# Substitutions in a nanobody against molybdenum cofactor guanylyltransferase

The target is molybdenum cofactor guanylyltransferase from Rhodopseudomonas palustris.

Target sequence: MFGRRSMADPPAPPAIILAGGLAQRMGGGDKALRMVGGRTLLALVIDRLASQCDILALSANGDPARFADYDLPVIADPVDGFRGPLAGVLAGLDWVAEHRPAARWMLSTPADCPFLPRDLVARLHQARIDQQADIAVAASAGRSHPVIALWPVGLRIDLRRALLADDIRKVDRFTARYPRAMAEWPVEPADPFFNANTPQDLAEAEGLAMREPD

Starting nanobody, numbered sequentially along the chain: QLQLQESGPGLVKPSETLSLTCTVSGGSVNEENVRWSWIRQPPGKGLEWIGLIVHGGLTNYNPSLENRVTISVDTSKNQFSLKLSSVTAADTAVYYCARIDRDSFSPLEAAYRGQGTLVTVSS

Structure prediction before any mutation:
Amino acid sequence: MFGRRSMADPPAPPAIILAGGLAQRMGGGDKALRMVGGRTLLALVIDRLASQCDILALSANGDPARFADYDLPVIADPVDGFRGPLAGVLAGLDWVAEHRPAARWMLSTPADCPFLPRDLVARLHQARIDQQADIAVAASAGRSHPVIALWPVGLRIDLRRALLADDIRKVDRFTARYPRAMAEWPVEPADPFFNANTPQDLAEAEGLAMREPD
Amino acid sequence: QLQLQESGPGLVKPSETLSLTCTVSGGSVNEENVRWSWIRQPPGKGLEWIGLIVHGGLTNYNPSLENRVTISVDTSKNQFSLKLSSVTAADTAVYYCARIDRDSFSPLEAAYRGQGTLVTVSS
């Protein structure tokens, strides 16, 4: 590699998987533990991230023992009363700053997205560089997926202020404060950012998994 | 030693265009790998990123401002500039120009920047 080696191929980042939306209307269980083809959504997400991320952690509230089989750090939201994905992102950034102090970036993803692209990190970094951005966000079908993003770890200071002082809870409102890039994926043959939220979505995910979409 | 200095009118009338210039000394505005940036701080609020320009003329603007913002470079004067059109009282702020390296992140509070200039939008 030539020139500044560290800038040509950034190290694999830590990742936070956002599972904090407890059982919205799921019959009392965690979304991440719903099954597709004999595997939980969480297992599928982990499979997609393991080759592109340094370490994975899970943002979730409640008893961490329910995720014990995955052998992941389980991180609660940093402040009571803050619900939503930004609280989980902050929990992840704080955890990364403490446990991976050399890491400059953290990936976030939801727990209900079983077909994440295997080039997710690489494409997010490329978009960040090409568009001169601090934050890179995944997109498909002309829509952004704000919780599938690459975050600078140093952003945690501003994010804490936004949550605590400014009561900003929407991801798009927060990220708009910084240079932001979009990385677009095609949706053919399938949208890689497909969410499995309902029983019908789970059935669709089963069909897609049998065809091994990528 | 690299220095950044903001200049421009401190008072702008509503509906007019706010125009600021950043003079770069001790370095070149045409340096590759630098994101020449504009940041502002409205009274009582946090810093807000406005936009940036890099070598070659590529720009990235805050989406909430992008239809009113133009950032440009004058290499002959070693300057880059901000124009913000159709201003209102909400655009009253201290405005800073800043140097941010291409492949590193600094929180806005830690950005290498000028001393700032207050621009008041008022009749």

All structures and outcomes here come from computational prediction, not from an assay.

Step 1. Changing Arg35 to Tyr in the binder's CDR1 greatly reduces predicted binding. The arginine forms a salt bridge with target Asp134 and lies against target Gln132, hydrogen bonding to its backbone. Tyrosine has no positive charge to offer the aspartate, which may be why the variant cannot be placed reliably on the target. The starting sequence remains the working design.

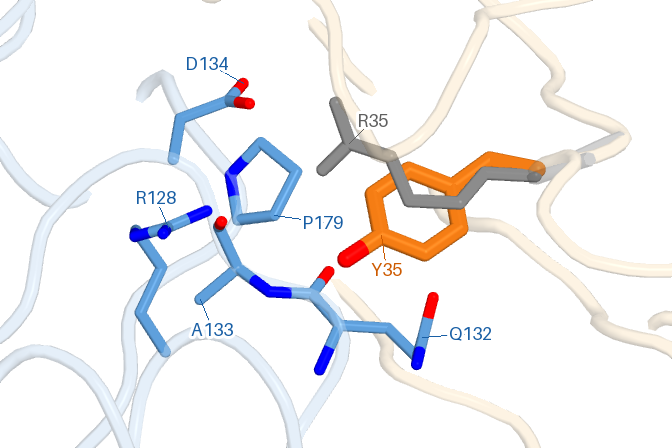
Arg35 to Tyr is overlaid on the earlier pose, with the old side chain in gray, the new one in orange and target residues, including Gln132 and Asp134, in blue. The close-ups each come from a single predicted structure, whose polar contacts are dashed; the text counts only contacts that most of the models share.

Step 2. Asn60 to Asp, in CDR2, is predicted to be very harmful. The asparagine hydrogen bonds to the backbone of target Gln131, whereas the variant has no dependable binding geometry. Aspartate is similar in shape but lacks the amide, suggesting that this site needs a hydrogen bond donor. Asn60 stays.

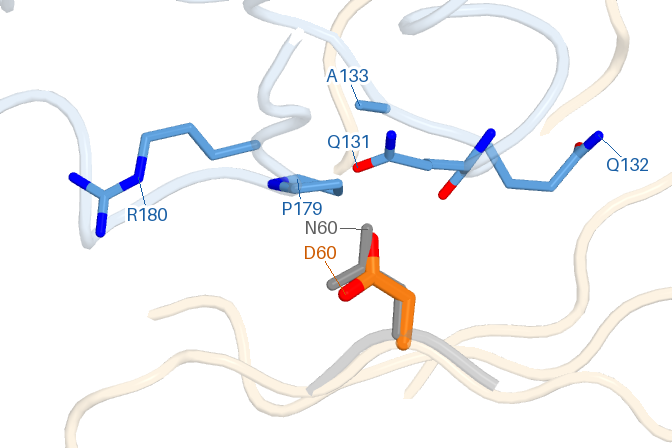
Asn60 to Asp is overlaid on the earlier pose beside target Gln131, Gln132 and Arg180.

Step 3. Val54 to His in CDR2 is combined with Arg102 to Asn in CDR3, and predicted binding is sharply reduced. Both original side chains rest against target Gln132. The new complex is too uncertain to interpret, and the loss cannot be assigned to either substitution alone. Neither is kept.

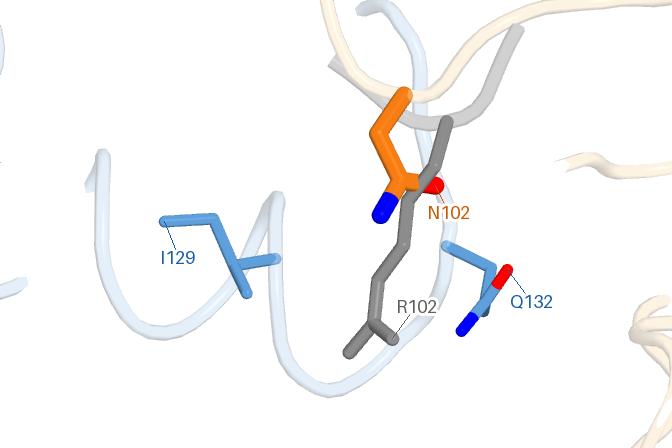
Arg102 to Asn is shown with target Ile129 and Gln132.

Step 4. Leu52 to Met, in CDR2, strongly reduces predicted binding and is dropped. Leucine sits against the ring of target Pro179, while the methionine variant finds no convincing placement. Both residues are hydrophobic, so the branched shape of leucine probably suits this spot better than a longer, more flexible chain.

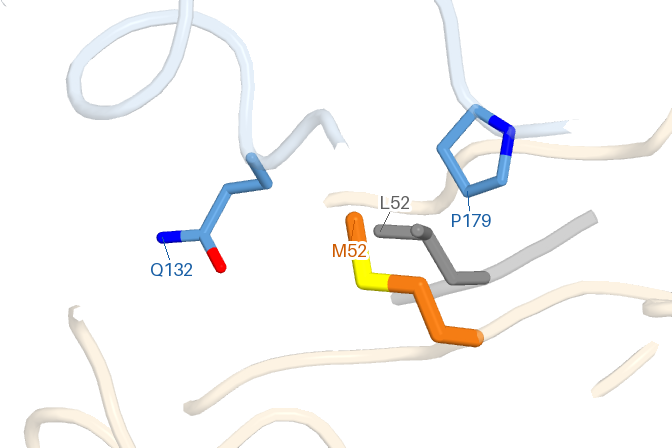
Leu52 to Met is shown with target Gln132 and Pro179.

Step 5. With Asn60 to Ile in CDR2, predicted binding is greatly reduced. An isoleucine side chain cannot hydrogen bond to the backbone of target Gln131, and no reliable complex emerges. Aspartate and isoleucine both lack the donor group of asparagine, a plausible common cause of their results. The working design keeps Asn60.

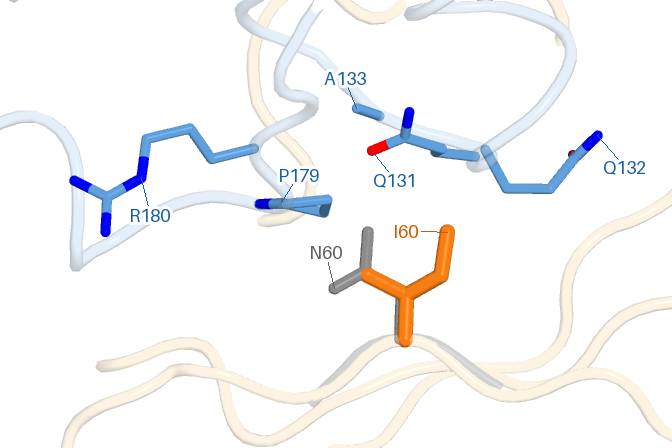
Asn60 to Ile is overlaid on the earlier pose near target Gln131, Pro179 and Arg180.

Step 6. Together, Arg35 to Lys in CDR1 and Leu58 to His in CDR2 are predicted to be very harmful. Lysine keeps the charge that pairs with target Asp134 but has less reach and hydrogen bonding capacity, and histidine replaces a nonpolar contact with target Gln132. Either could matter, and the variant's position is too doubtful to tell. Both are discarded.

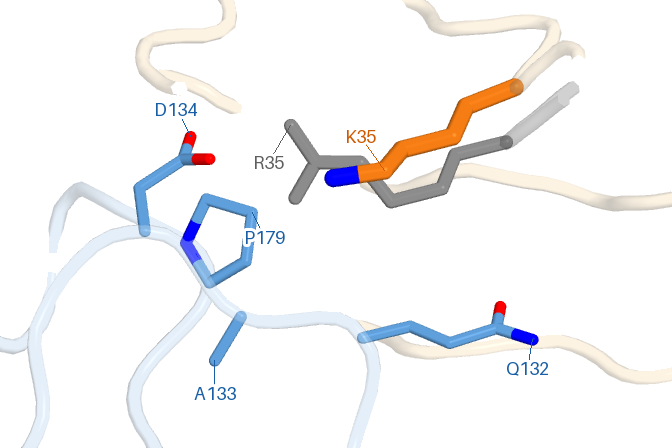
Arg35 to Lys is shown with target Gln132, Ala133 and Asp134.

Step 7. Gly56 to Ser, in CDR2, improves predicted binding and enters the working design. Neither residue makes a persistent contact with the target, and binder Asn62 loses its hydrogen bond to the backbone of target Ala176. The contacts do not explain the gain, although replacing a flexible glycine might steady the loop.

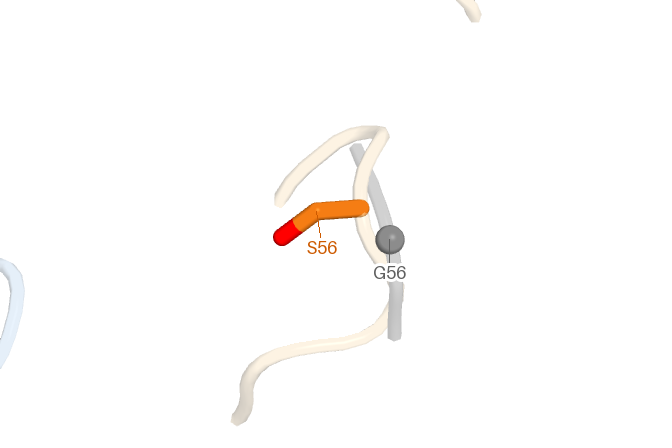
Gly56 to Ser is shown, with no target residue near enough to draw.

Step 8. Arg35 to Glu, in CDR1, is predicted to be severely harmful. The interactions of this position with target Gln132 and Asp134 disappear, and the binder sits differently, with Glu35 forming a salt bridge to target Arg104. Repulsion from target Asp134 probably disfavors the original arrangement. As with tyrosine, the result points to a need for positive charge here, and Arg35 is retained.

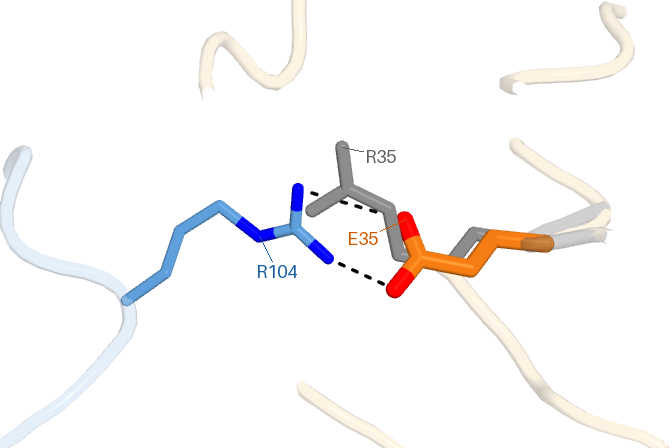
Arg35 to Glu is shown near target Arg104, with the earlier binder overlaid on the variant's pose.

Step 9. Pairing Arg35 to Ser in CDR1 with Phe105 to Ile in CDR3 reduces predicted binding by a wide margin. Serine cannot form the salt bridge to target Asp134, and isoleucine removes a ring that covers target Asp134, Pro152, Gly154, Leu155 and Tyr178. The variant gives no trustworthy structure, and this step alone cannot separate the effects. The pair is set aside.

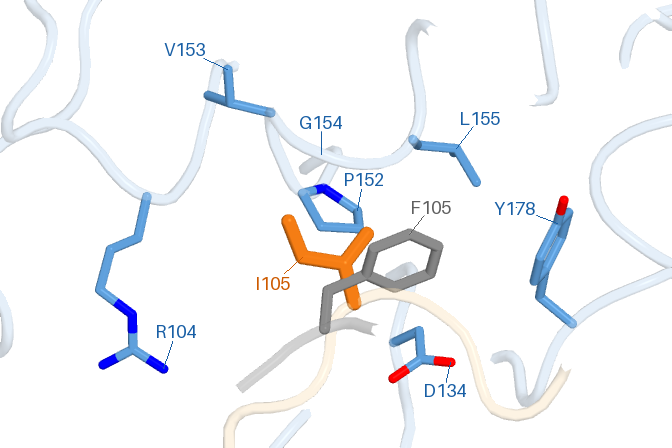
Phe105 to Ile is overlaid on the earlier pose among target Asp134, Pro152, Gly154, Leu155 and Tyr178.

Step 10. Asn33 to Asp, in CDR1, greatly reduces predicted binding and is not kept. The asparagine has no consistent partner, whereas the aspartate forms a salt bridge with target Arg4. In addition, binder Asp103 gains a salt bridge with target Arg104, binder Pro107 meets target Tyr178, and binder Asn62 recovers its hydrogen bond. However, binder Phe105 loses contact with target Asp134, Gly154 and Leu155. The seating of this ring may matter more than the added charge pairs.

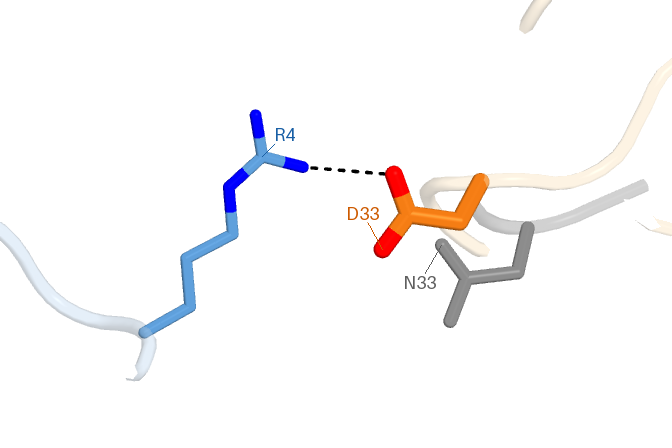
Asn33 to Asp is shown with target Arg4.

Step 11. Asp103 to Glu, in CDR3, is predicted to be harmful. A backbone hydrogen bond links the aspartate to target Arg104, which the longer glutamate only grazes. Binder Pro107 gains contact with target Pro179, but binder Phe105 no longer reaches target Asp134 or Tyr178. With the charge conserved, the extra length seems to disturb the loop's fit. Asp103 stays.

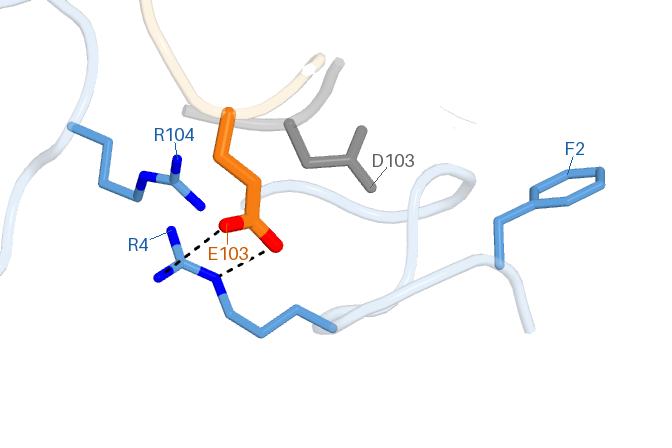
Asp103 to Glu is shown with target Phe2, Arg4 and Arg104.

Step 12. Phe105 to Ile alone, in CDR3, reduces predicted binding and is dropped. Of the target patch covered by phenylalanine, isoleucine touches only Pro152, suggesting that a broad ring is needed to span it. The loss is smaller than in step 9, so Arg35 to Ser probably adds harm of its own there.

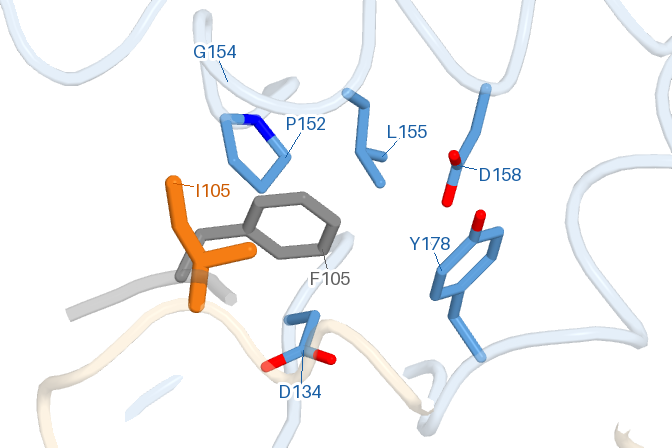
Phe105 to Ile is shown with target Asp134, Pro152, Leu155 and Tyr178.

Step 13. Arg35 to Lys in CDR1 with Asp103 to Glu in CDR3 is predicted to be very harmful. The original residues engage target Gln132, Asp134 and Arg104, while the variant has no well-defined placement. It fares worse than Asp103 to Glu alone, which suggests that the charge of lysine cannot stand in for the whole guanidinium group of arginine. Neither substitution is carried forward.

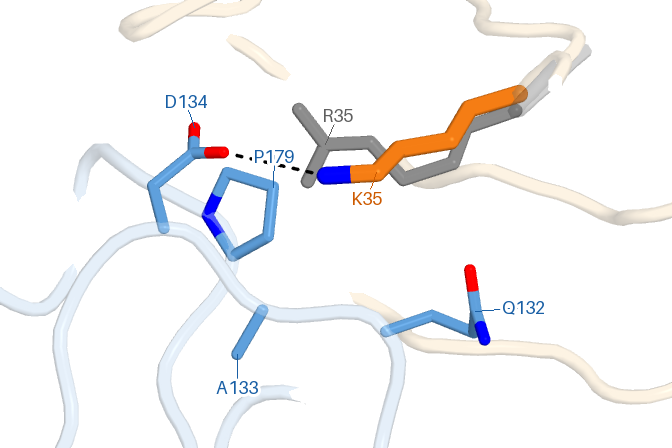
Arg35 to Lys is shown beside target Gln132, Asp134 and Pro179.

Step 14. Arg102 to Ala, in CDR3, is predicted to be helpful and joins the working design. Alanine only brushes target Gln132, where the arginine rests against it. Meanwhile, binder Arg35 trades its hydrogen bond to the Gln132 backbone for bonds to that residue's side chain and the backbone of target Ala133. Removing a bulky positive residue may let Arg35 settle more favorably. The result also casts suspicion on Val54 to His in step 3, though asparagine at 102 need not behave like alanine.

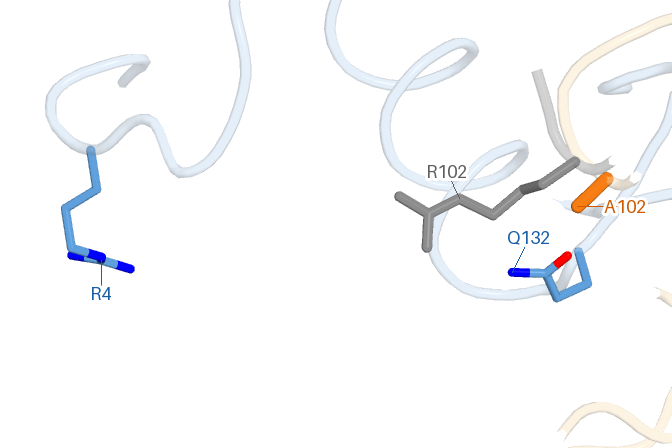
Arg102 to Ala is shown with target Arg4 and Gln132.

Step 15. Ser104 to Ile and Pro107 to Ser are made together in the binder's CDR3, and predicted binding is improved. Before and after, these positions make only marginal contact, with target Arg104 and Asp158 respectively. Binder Trp49, in the framework, loses contact with target Arg177. These contacts do not account for the gain, and neither substitution can be credited alone. Both are kept.

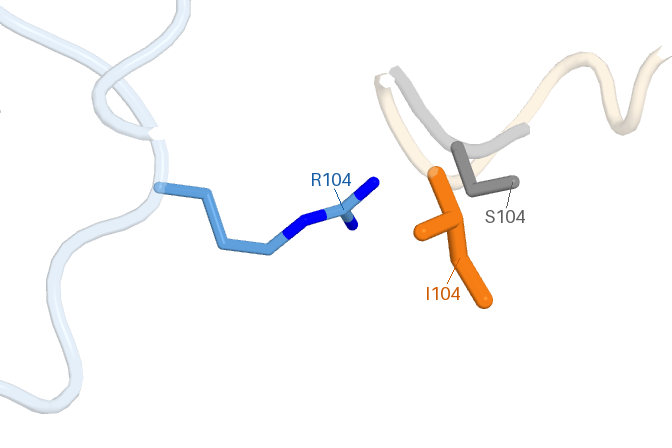
Binder Ser104 to Ile is shown with target Arg104.

The best design overall carries Gly56 to Ser, Arg102 to Ala, Ser104 to Ile and Pro107 to Ser. Its predicted binding is greatly improved over the start, and its interface is modelled with confidence.

Final sequence: QLQLQESGPGLVKPSETLSLTCTVSGGSVNEENVRWSWIRQPPGKGLEWIGLIVHSGLTNYNPSLENRVTISVDTSKNQFSLKLSSVTAADTAVYYCARIDADIFSSLEAAYRGQGTLVTVSS

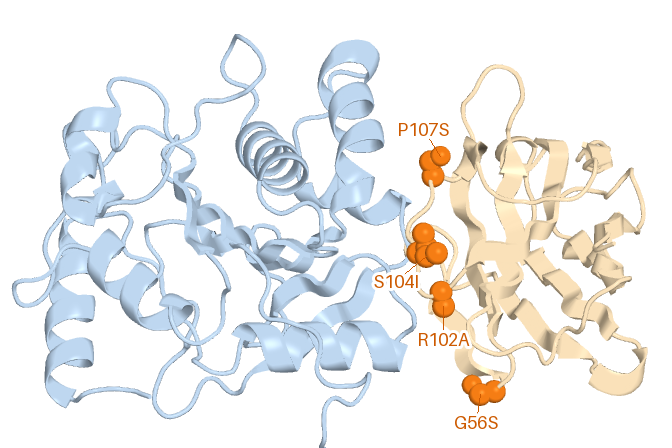
The final complex is shown with the target in pale blue, the binder in pale orange and side chains that differ from the start as orange spheres.

The predictions favor a binder that holds the target's Gln131 to Asp134 segment with specific polar groups. Arginine at binder position 35 pairs with target Asp134 and hydrogen bonds to Gln132 and Ala133, while asparagine at 60 bonds to the target backbone at Gln131, Gln132 and Arg180. Nonpolar side chains surround these anchors, notably a branched leucine at 52 against target Pro179 and an aromatic ring at 105 across the target patch around Pro152, Leu155 and Tyr178. Binder Trp49, Val54 and Leu58 add further packing, though none is tested alone, and the shorter aspartate is preferred to glutamate at 103.

Room for predicted improvement lies at positions with little target contact, and in a small residue at 102. The predictions argue against replacing the anchors, even with similar residues, and against adding salt bridges at the expense of the packing of binder Phe105.